Designing a minibinder against flavodoxin

Target, flavodoxin: MASVKVVFATITGNNEDVADIIAEALENKGITVDVEEISQVDAFDLEEFDGVIVCPYTYDEGALPDEGMDFYEDLADVDLSGKVYGVAGSGDTFYGEYFCTAVDDFGTQLAKAGATKGAENVKINLAPDSDEDIEILENFAGEFAAKLEEN

Starting binder: PRERVKNVNIKRILNLVMQADKKLIKPQLKVIREILKEIEEKDEKLDKVLDENEEDVEEYLEDLEKAKTSKEAKDALRKILKLFSKVIPLPQ

Folding the sequences together gives this model.
């Protein structure tokens, strides 16, 4: 029975919606999912899960979520070897070159902690409420689930 | 200057979302009403958003007033903040 921690950070709620869509898709595949807001997550507890997915907002000039900085920094000291990671986030294309750069930064940090990439990064503009956005997130969850099985 | 959300009143709403607390419903409700009034009086572009969404604004203020958990209070304030996302860039 595979287990996945889904960790989100959101201002508008849109990144919680991203996390919930992914979690439902994984649960429909028989995966046990624990969804939690990033300020409540201890990065060292990730060792208890088979996979981790992060759903972060991006602030001005590509700044990471303030409430997620301890989690992000602690990832540098966690050993996630043998685990699978994914990152999917909602942003605002108004920010141009900084659009969803927190997604890339968390992906780099998780890979550096030793986790294996489970799916390509997903970047959604604003609310994940179109059929296309939902399909993208469901495909992300499917790729992630497939990688978990290969473990 | 540090580049955050630049509109002062939107930044104040964002800060309320981040600090939402079930123990502070009355003060939070007072502050959000003050912010919306200032928008009404001083910001034609944002006031248009309030005018176009008057029923939703009243509903979300009621949701805040009736909130029983900090998450419910935060979600009500998020819904108010989200109304402005069409005209102001926001972190998501």
């Amino acid at each position: 029975m595979a287990s996945v921690k889904v960790v989100f950070a959101t201002i508008t709620g849109n990144n919680e919606d991203v996390a919930d869509i992914i979690a439902e898709a994984l649960e429909n595949k028989g995966i046990t999912v624990d969804v939690e807001e990033i300020s409540q997550v201890d990065a060292f507890d990730l060792e208890e899960f088979d996979g981790v997915i992060v759903c972060p907002y991006t602030y001005d000039e590509g700044a990471l979520p303030d409430e997620g900085m301890d989690f992000y920094e602690d990832l540098a000291d966690v050993d996630l070897s043998g685990k699978v990671y994914g990152v999917a986030g909602s942003g605002d294309t108004f920010y141009g070159e900084y659009f969803c750069t927190a997604v890339d930064d968390f992906g780099t940090q998780l890979a550096k902690a030793g986790a294996t990439k489970g799916a390509e990064n997903v970047k959604i503009n604003l609310a994940p409420d179109s059929d296309e956005d939902i399909e993208i997130l469901e495909n992300f969850a499917g790729e992630f689930a497939a990688k978990l099985e290969e473990n | 200057p540090r580049e955050r959300v630049k509109n002062v009143n939107i930044k104040r709403i964002l800060n309320l979302v981040m600090q939402a607390d079930k123990k502070l419903i009355k003060p939070q409700l007072k502050v959000i009403r003050e912010i919306l009034k200032e928008i009404e009086e001083k910001d034609e572009k944002l006031d248009k958003v309030l005018d176009e969404n008057e029923e939703d604004v009243e509903e979300y203020l009621e949701d805040l007033e009736k909130a029983k958990t900090s998450k419910e209070a935060k979600d009500a304030l998020r819904k108010i903040l989200k109304l402005f996302s069409k005209v102001i860039p926001l972190p998501q």

All structures and binding effects described here come from computer modelling, and none is an experimental measurement.

Design 1. With I10V/S70A, the modelled interface improves. Binder positions 10, in helix 1, and 70, in helix 4, have no lasting contact with the target before or after. Elsewhere, binder R78 and K82 gain salt bridges to target E37 and D17, and binder L81 settles against target I11, although R78 loses a hydrogen bond to the I11 backbone. The benefit is presumably indirect and cannot be assigned to either change. Both are carried forward.

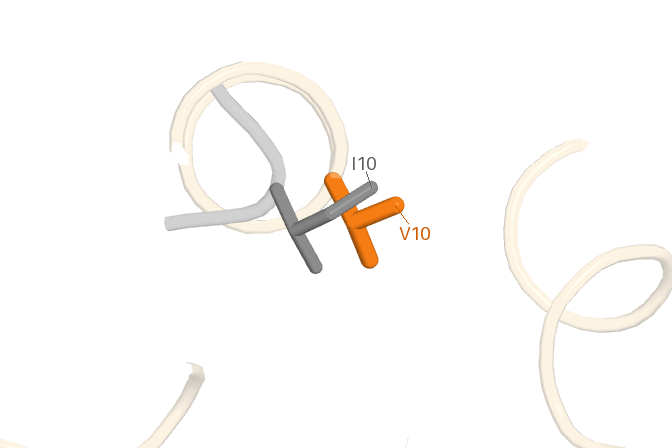
Binder change I10V, with the old side chain gray and the new one orange; target residues, blue in these close-ups, are too distant to appear here. Throughout, dashed lines are the polar contacts of just the one model drawn; the text goes by what most predictions agree on, which may be fewer bonds.

Design 2. L90Y makes predicted affinity much lower than that of the running best. In the binder's C-terminal loop, L90 rests against target T12 and hydrogen bonds through its backbone to target D92. With tyrosine, the model finds no reliable binding arrangement, perhaps because a large, rigid ring fits this spot poorly. Leucine stays.

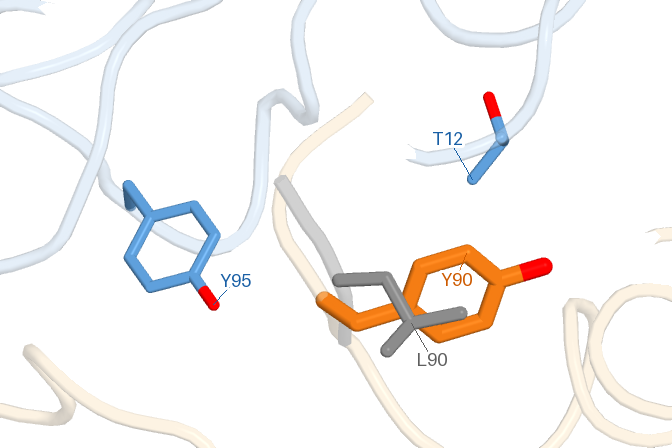
Binder change L90Y, shown with target T12 and Y95.

Design 3. Under R2V/Q92Y, the modelled interface deteriorates sharply. Binder R2, near the N-terminus, lies against target Y59 and pairs with target D66. Q92, the binder's last residue, hydrogen bonds to target T10, I11, T12 and N14, largely through its backbone, and nestles against target S90, G91 and L126. Valine cannot form a salt bridge, and tyrosine is far bulkier than glutamine. Either could explain why the variant has no dependable placement, and neither is kept.

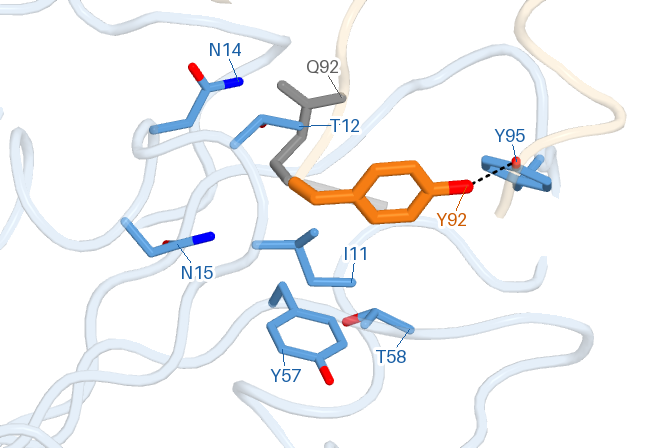
Binder change Q92Y, with target residues including I11, T12, N14 and Y57.

Design 4. Predicted affinity is lower with L90I. Isoleucine only grazes target T12, D92 and Y95, giving up leucine's packing on T12 and its backbone hydrogen bond to D92. Binder L81 also loses touch with target I11. The two side chains are equally large and similarly hydrophobic, so shape is the likely issue: isoleucine branches closer to the backbone. The change is dropped.

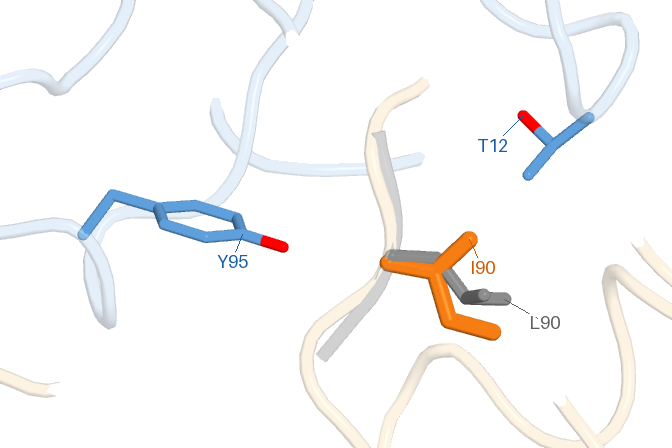
Binder change L90I beside target T12 and Y95.

Design 5. P91E causes a large deterioration of the modelled interface, and the binder's position becomes uncertain. P91, in the C-terminal loop, sits against target I11 and Y59. Proline offers these residues a compact nonpolar ring while restricting the binder's backbone. Glutamate is flexible and charged, so it plausibly fails in both roles. Proline is retained.

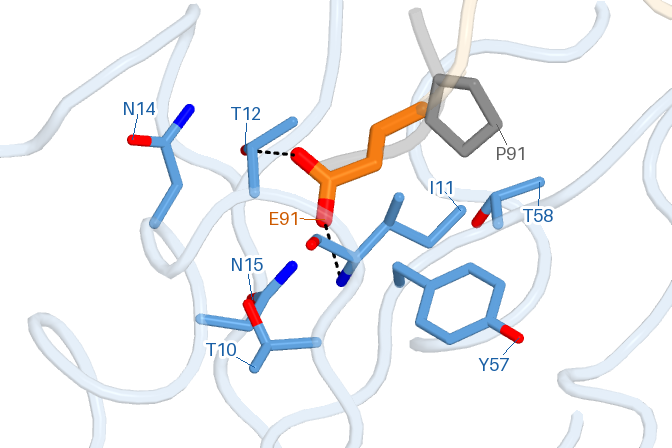
Binder change P91E, with target residues including I11, T12 and Y57.

Design 6. S85N leaves predicted affinity about the same. Serine at this position in binder helix 4 just brushes target D92 and L126, and asparagine adds only a faint touch on target T12. Binder R78 regains its hydrogen bond to the target I11 backbone, while binder L81 slips off I11. Either small polar residue seems acceptable at this lightly engaged site. The running best keeps serine.

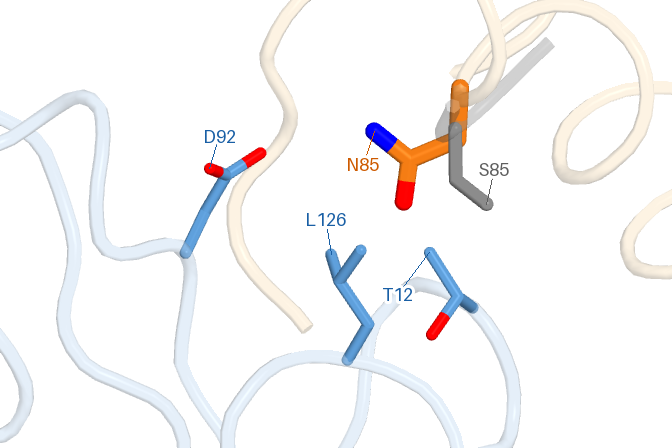
Binder change S85N near target T12, D92 and L126.

Design 7. The pair K71H/Q92K gives much lower predicted affinity, with no trustworthy model of the complex. K71, in binder helix 4, forms a salt bridge to target E16 that a shorter, mostly neutral histidine is unlikely to preserve. Lysine at the binder's end replaces the amide that hydrogen bonds to target T12 and N14 with a longer, positive side chain. The two effects cannot be separated, and both changes are discarded.

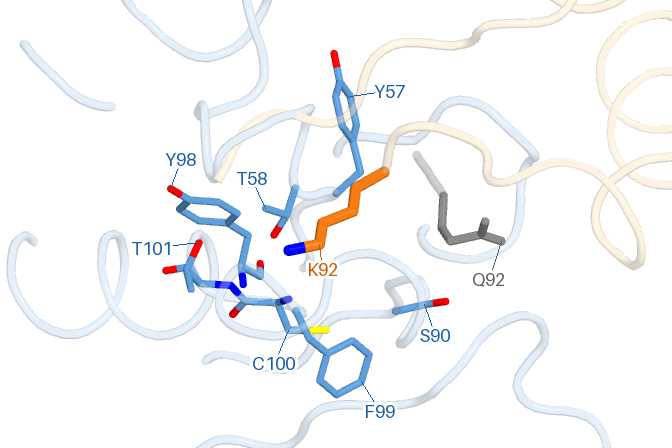
Binder change Q92K, overlaid on the earlier design's pose, with target residues including Y57, T58 and S90.

Design 8. With Q92L alone, the modelled interface deteriorates severely, and the model cannot place the binder with confidence. Leucine has a backbone like glutamine's, but its side chain cannot hydrogen bond to target T12 or N14. This suggests that backbone bonds and nonpolar packing are not enough to secure the binder's end. Glutamine stays.

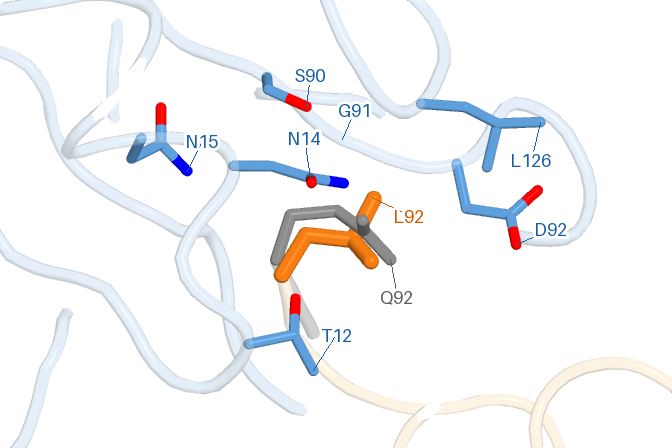
Binder change Q92L, with target residues including T12, N14, S90 and L126.

Design 9. Q92E lowers predicted affinity. Glutamate remains engaged, hydrogen bonding to target T10, T12 and N15 and to the target backbone from I11 through N15, but it gives up glutamine's packing on target S90, G91 and L126. The salt bridge from binder K82 to target D17 and the packing of binder R4 on target D60 also go, while binder R2 gains a bridge to target D92. A richer set of hydrogen bonds evidently need not make up for lost contacts, and extra negative charge may be costly on so acidic a target. The change is not adopted.

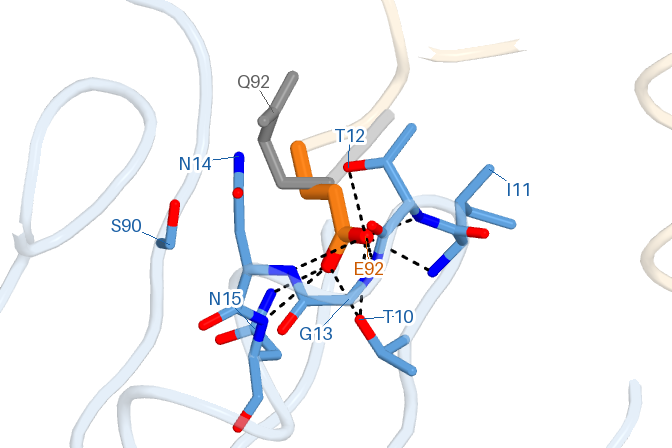
Binder change Q92E, with target T10 through N15 and S90.

Design 10. Y60W raises predicted affinity. Neither aromatic residue at this position in binder helix 3 holds a contact with the target. Target T12 gains packing from binder K82 and loses it from binder L90. The larger ring might adjust how the binder's helices sit together, but the contacts do not explain the gain. W60 joins the running best.

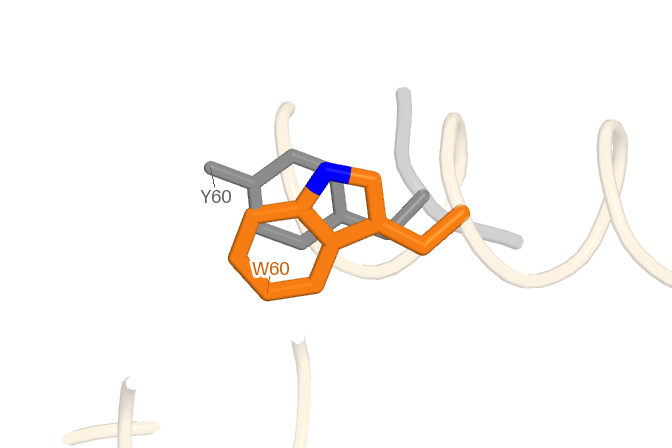
Binder change Y60W, with no target residue near enough to draw.

Design 11. After R33K, the modelled interface is essentially unchanged. This position in binder helix 2 makes no persistent target contact with either residue, and the swap preserves its positive charge. Binder L81 loses a contact with target T12 at no apparent cost. The running best remains design 10.

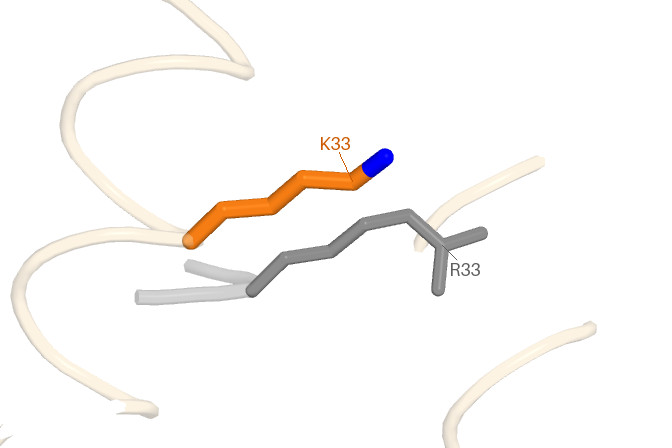
Binder change R33K, with no target residue in drawing range.

Design 12. Predicted affinity is far lower for K74R/K82F. Both sites lie in binder helix 4, where K74 pairs with target E37, and K82 pairs with target D17 while leaning on target T12. In the variant the binder shifts: R74 holds no contact, and F82 lies against target D92, F94 and Y95. Binder K71 also loses its bridge to target E16, and binder L14 leaves target I11. The new aromatic packing appears a poor trade for the charge pairs, though neither change can be blamed alone. Both lysines stay.

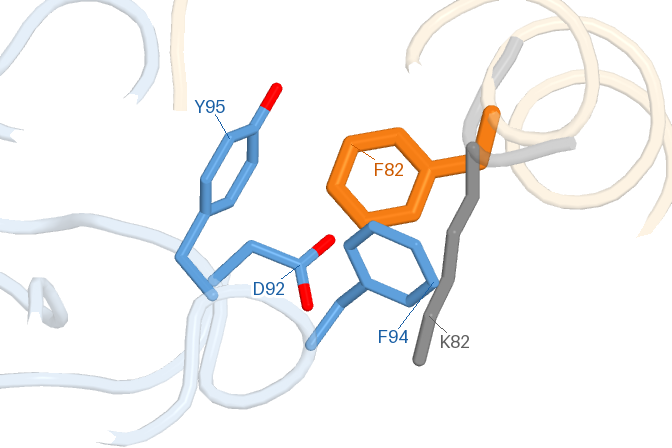
Binder change K82F, with the old binder overlaid on the new pose, beside target D92, F94 and Y95.

Design 13. P89W makes the modelled interface deteriorate markedly. Tryptophan in the binder's C-terminal loop lies against target F94 and Y95, just as proline does. Other contacts even appear, including binder D21 with target Q40 and binder P91 with target Y57, while binder L81 leaves target T12. These differences hardly account for so large a loss. One possibility is that proline's rigidity helps shape the loop, and it is retained.

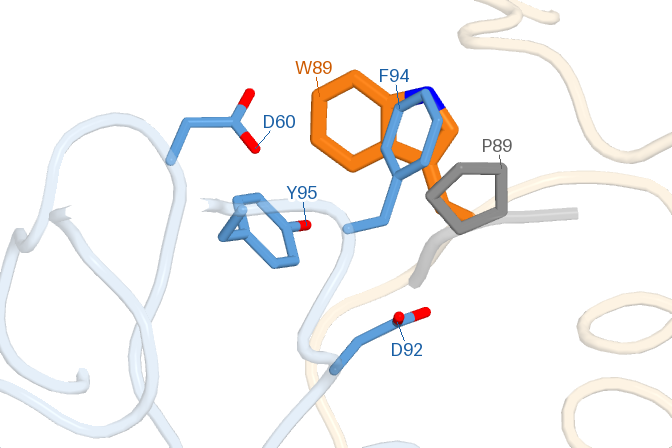
Binder change P89W, with target D60, D92, F94 and Y95.

Design 14. With P91Y, predicted affinity is much lower, and no convincing bound arrangement emerges. In the running best, binder P91 rests on target Y59. Tyrosine could in principle stack there, yet it fares as poorly as glutamate does in design 5. The failure of two such different residues suggests a need for proline's compact shape or constrained backbone. P91 stays.

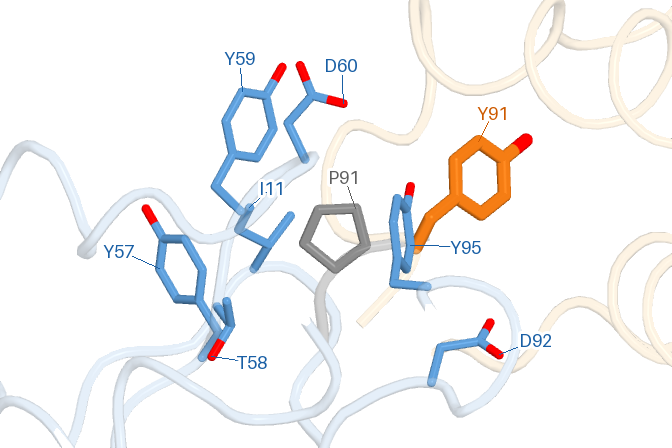
Binder change P91Y, with target residues including I11, Y57 and Y59.

Design 15. The combination K11S/A20G/R33K improves the modelled interface. None of these binder positions, 11 and 20 in helix 1 and 33 in helix 2, holds a target contact before or after. Their neighbors in helix 1 gain some: binder V17 meets target I11, binder M18 meets target D66, and binder D21 hydrogen bonds to target Q40. Meanwhile, binder L81 leaves target I11 and T12. Since R33K alone is neutral, the smaller helix 1 residues may let that helix sit more closely, though neither is tested separately. All three are carried forward.

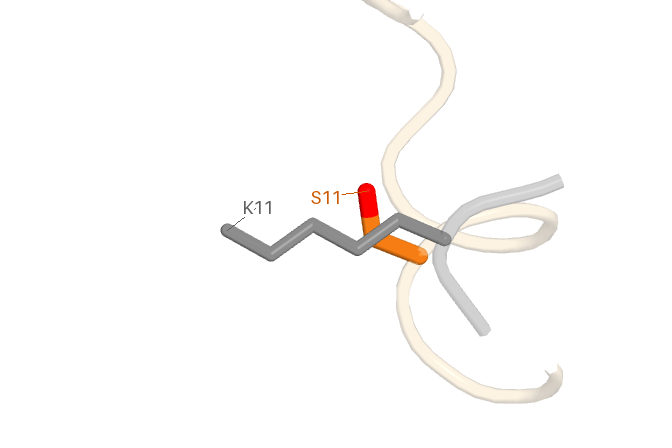
Binder change K11S, with no target residue close enough to show.

Design 16. E3G/P89K/L90N brings a steep fall in predicted affinity and leaves the binder's placement unresolved. E3, in the binder's N-terminal loop, has no regular target partner. Binder P89 lies against target F94 and Y95, and binder L90 now only skims target D92 and Y95. Replacing both with flexible polar residues may loosen the C-terminal loop, but the individual effects are unknown. None is kept.

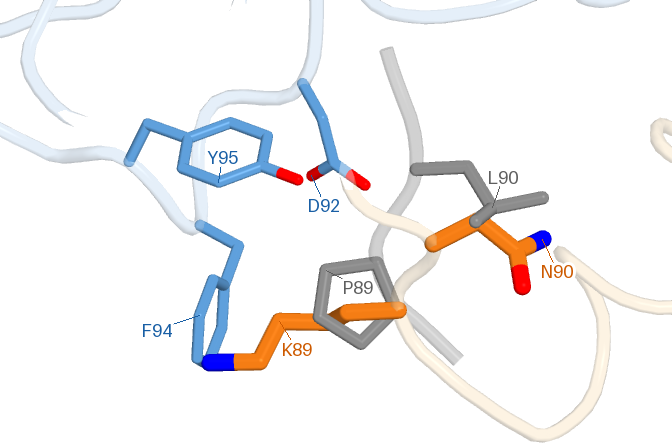
Binder changes P89K/L90N, overlaid on the earlier design's pose, with target D92, F94 and Y95.

Design 17. With L90F, the modelled interface deteriorates greatly. Phenylalanine actually makes firmer local contacts than leucine, packing against target T12 and restoring the backbone hydrogen bond to target D92. However, binder helix 1 loses the contacts of L14, M18 and D21 with target Y59, D66 and Q40, respectively. Accommodating the ring may disturb the wider fit, which would be consistent with the tyrosine result. Leucine remains.

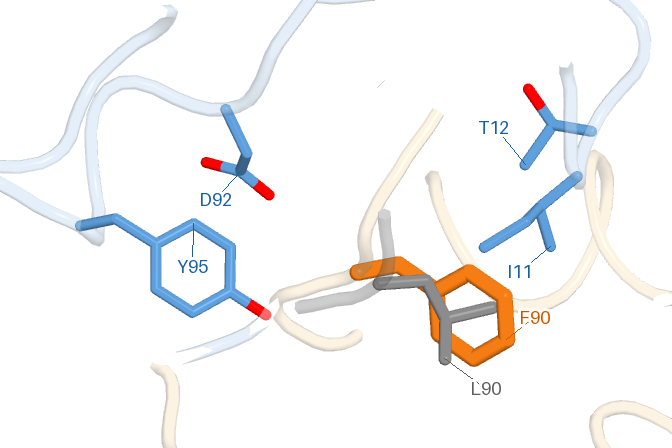
Binder change L90F, with target I11, T12, D92 and Y95.

Design 18. For R4Y/P89N/L90N, predicted affinity is much lower, and the model settles on no credible complex. R4, in the binder's N-terminal loop, lies against target D60 and forms a salt bridge that tyrosine cannot make. The asparagines remove the proline that meets target F94 and Y95, along with the neighboring leucine. Any of these changes could contribute, and all are discarded.

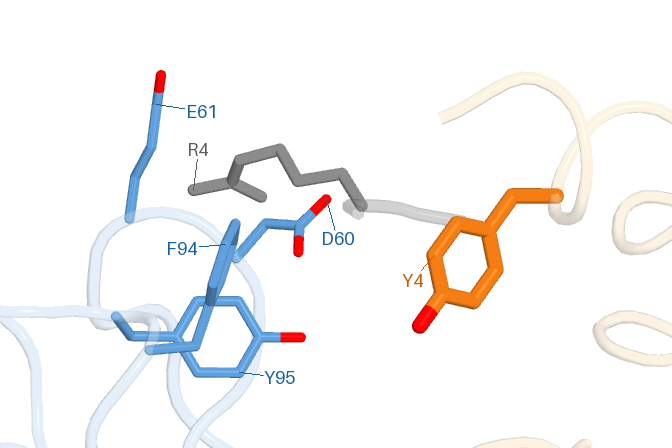
Binder change R4Y, overlaid on the earlier design's pose, with target D60, E61, F94 and Y95.

The best design overall is design 15, which carries I10V/K11S/A20G/R33K/Y60W/S70A. Its complex is modelled with confidence, and its predicted affinity is far higher than that of the starting binder.

Final binder: PRERVKNVNVSRILNLVMQGDKKLIKPQLKVIKEILKEIEEKDEKLDKVLDENEEDVEEWLEDLEKAKTAKEAKDALRKILKLFSKVIPLPQ

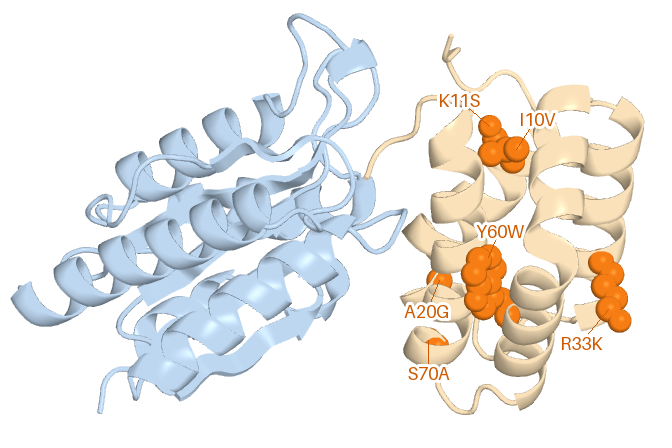
The final complex, with the target pale blue, the binder pale orange and the side chains that differ from the start as orange spheres.

Against flavodoxin, the predictions favor an intact P89, L90, P91 and Q92 at the binder's C-terminus. The prolines supply compact, rigid surfaces, P89 for target F94 and Y95, and P91 for target I11, Y57 and Y59. Leucine suits binder position 90 better than isoleucine or an aromatic residue, despite its light contact. Glutamine at the end combines hydrogen bonds to target T10 through T12 and N14 with packing on target S90, G91 and L126.

The favored model also has nonpolar binder L14, V17 and M18 around target I11, and binder D21 hydrogen bonding to target S39 and Q40. Positive binder residues meet the target's acids: R4 with D60, K71 with E16, K74 and R78 with E37, and K82 with D17. These roles are less certain, since none of those positions is changed on its own.

The predictions argue against aromatic residues at binder positions 89 through 91, against replacing either proline, and against a nonpolar or charged final residue. They favor keeping the contact residues and exploring positions away from the target, where all the retained changes lie.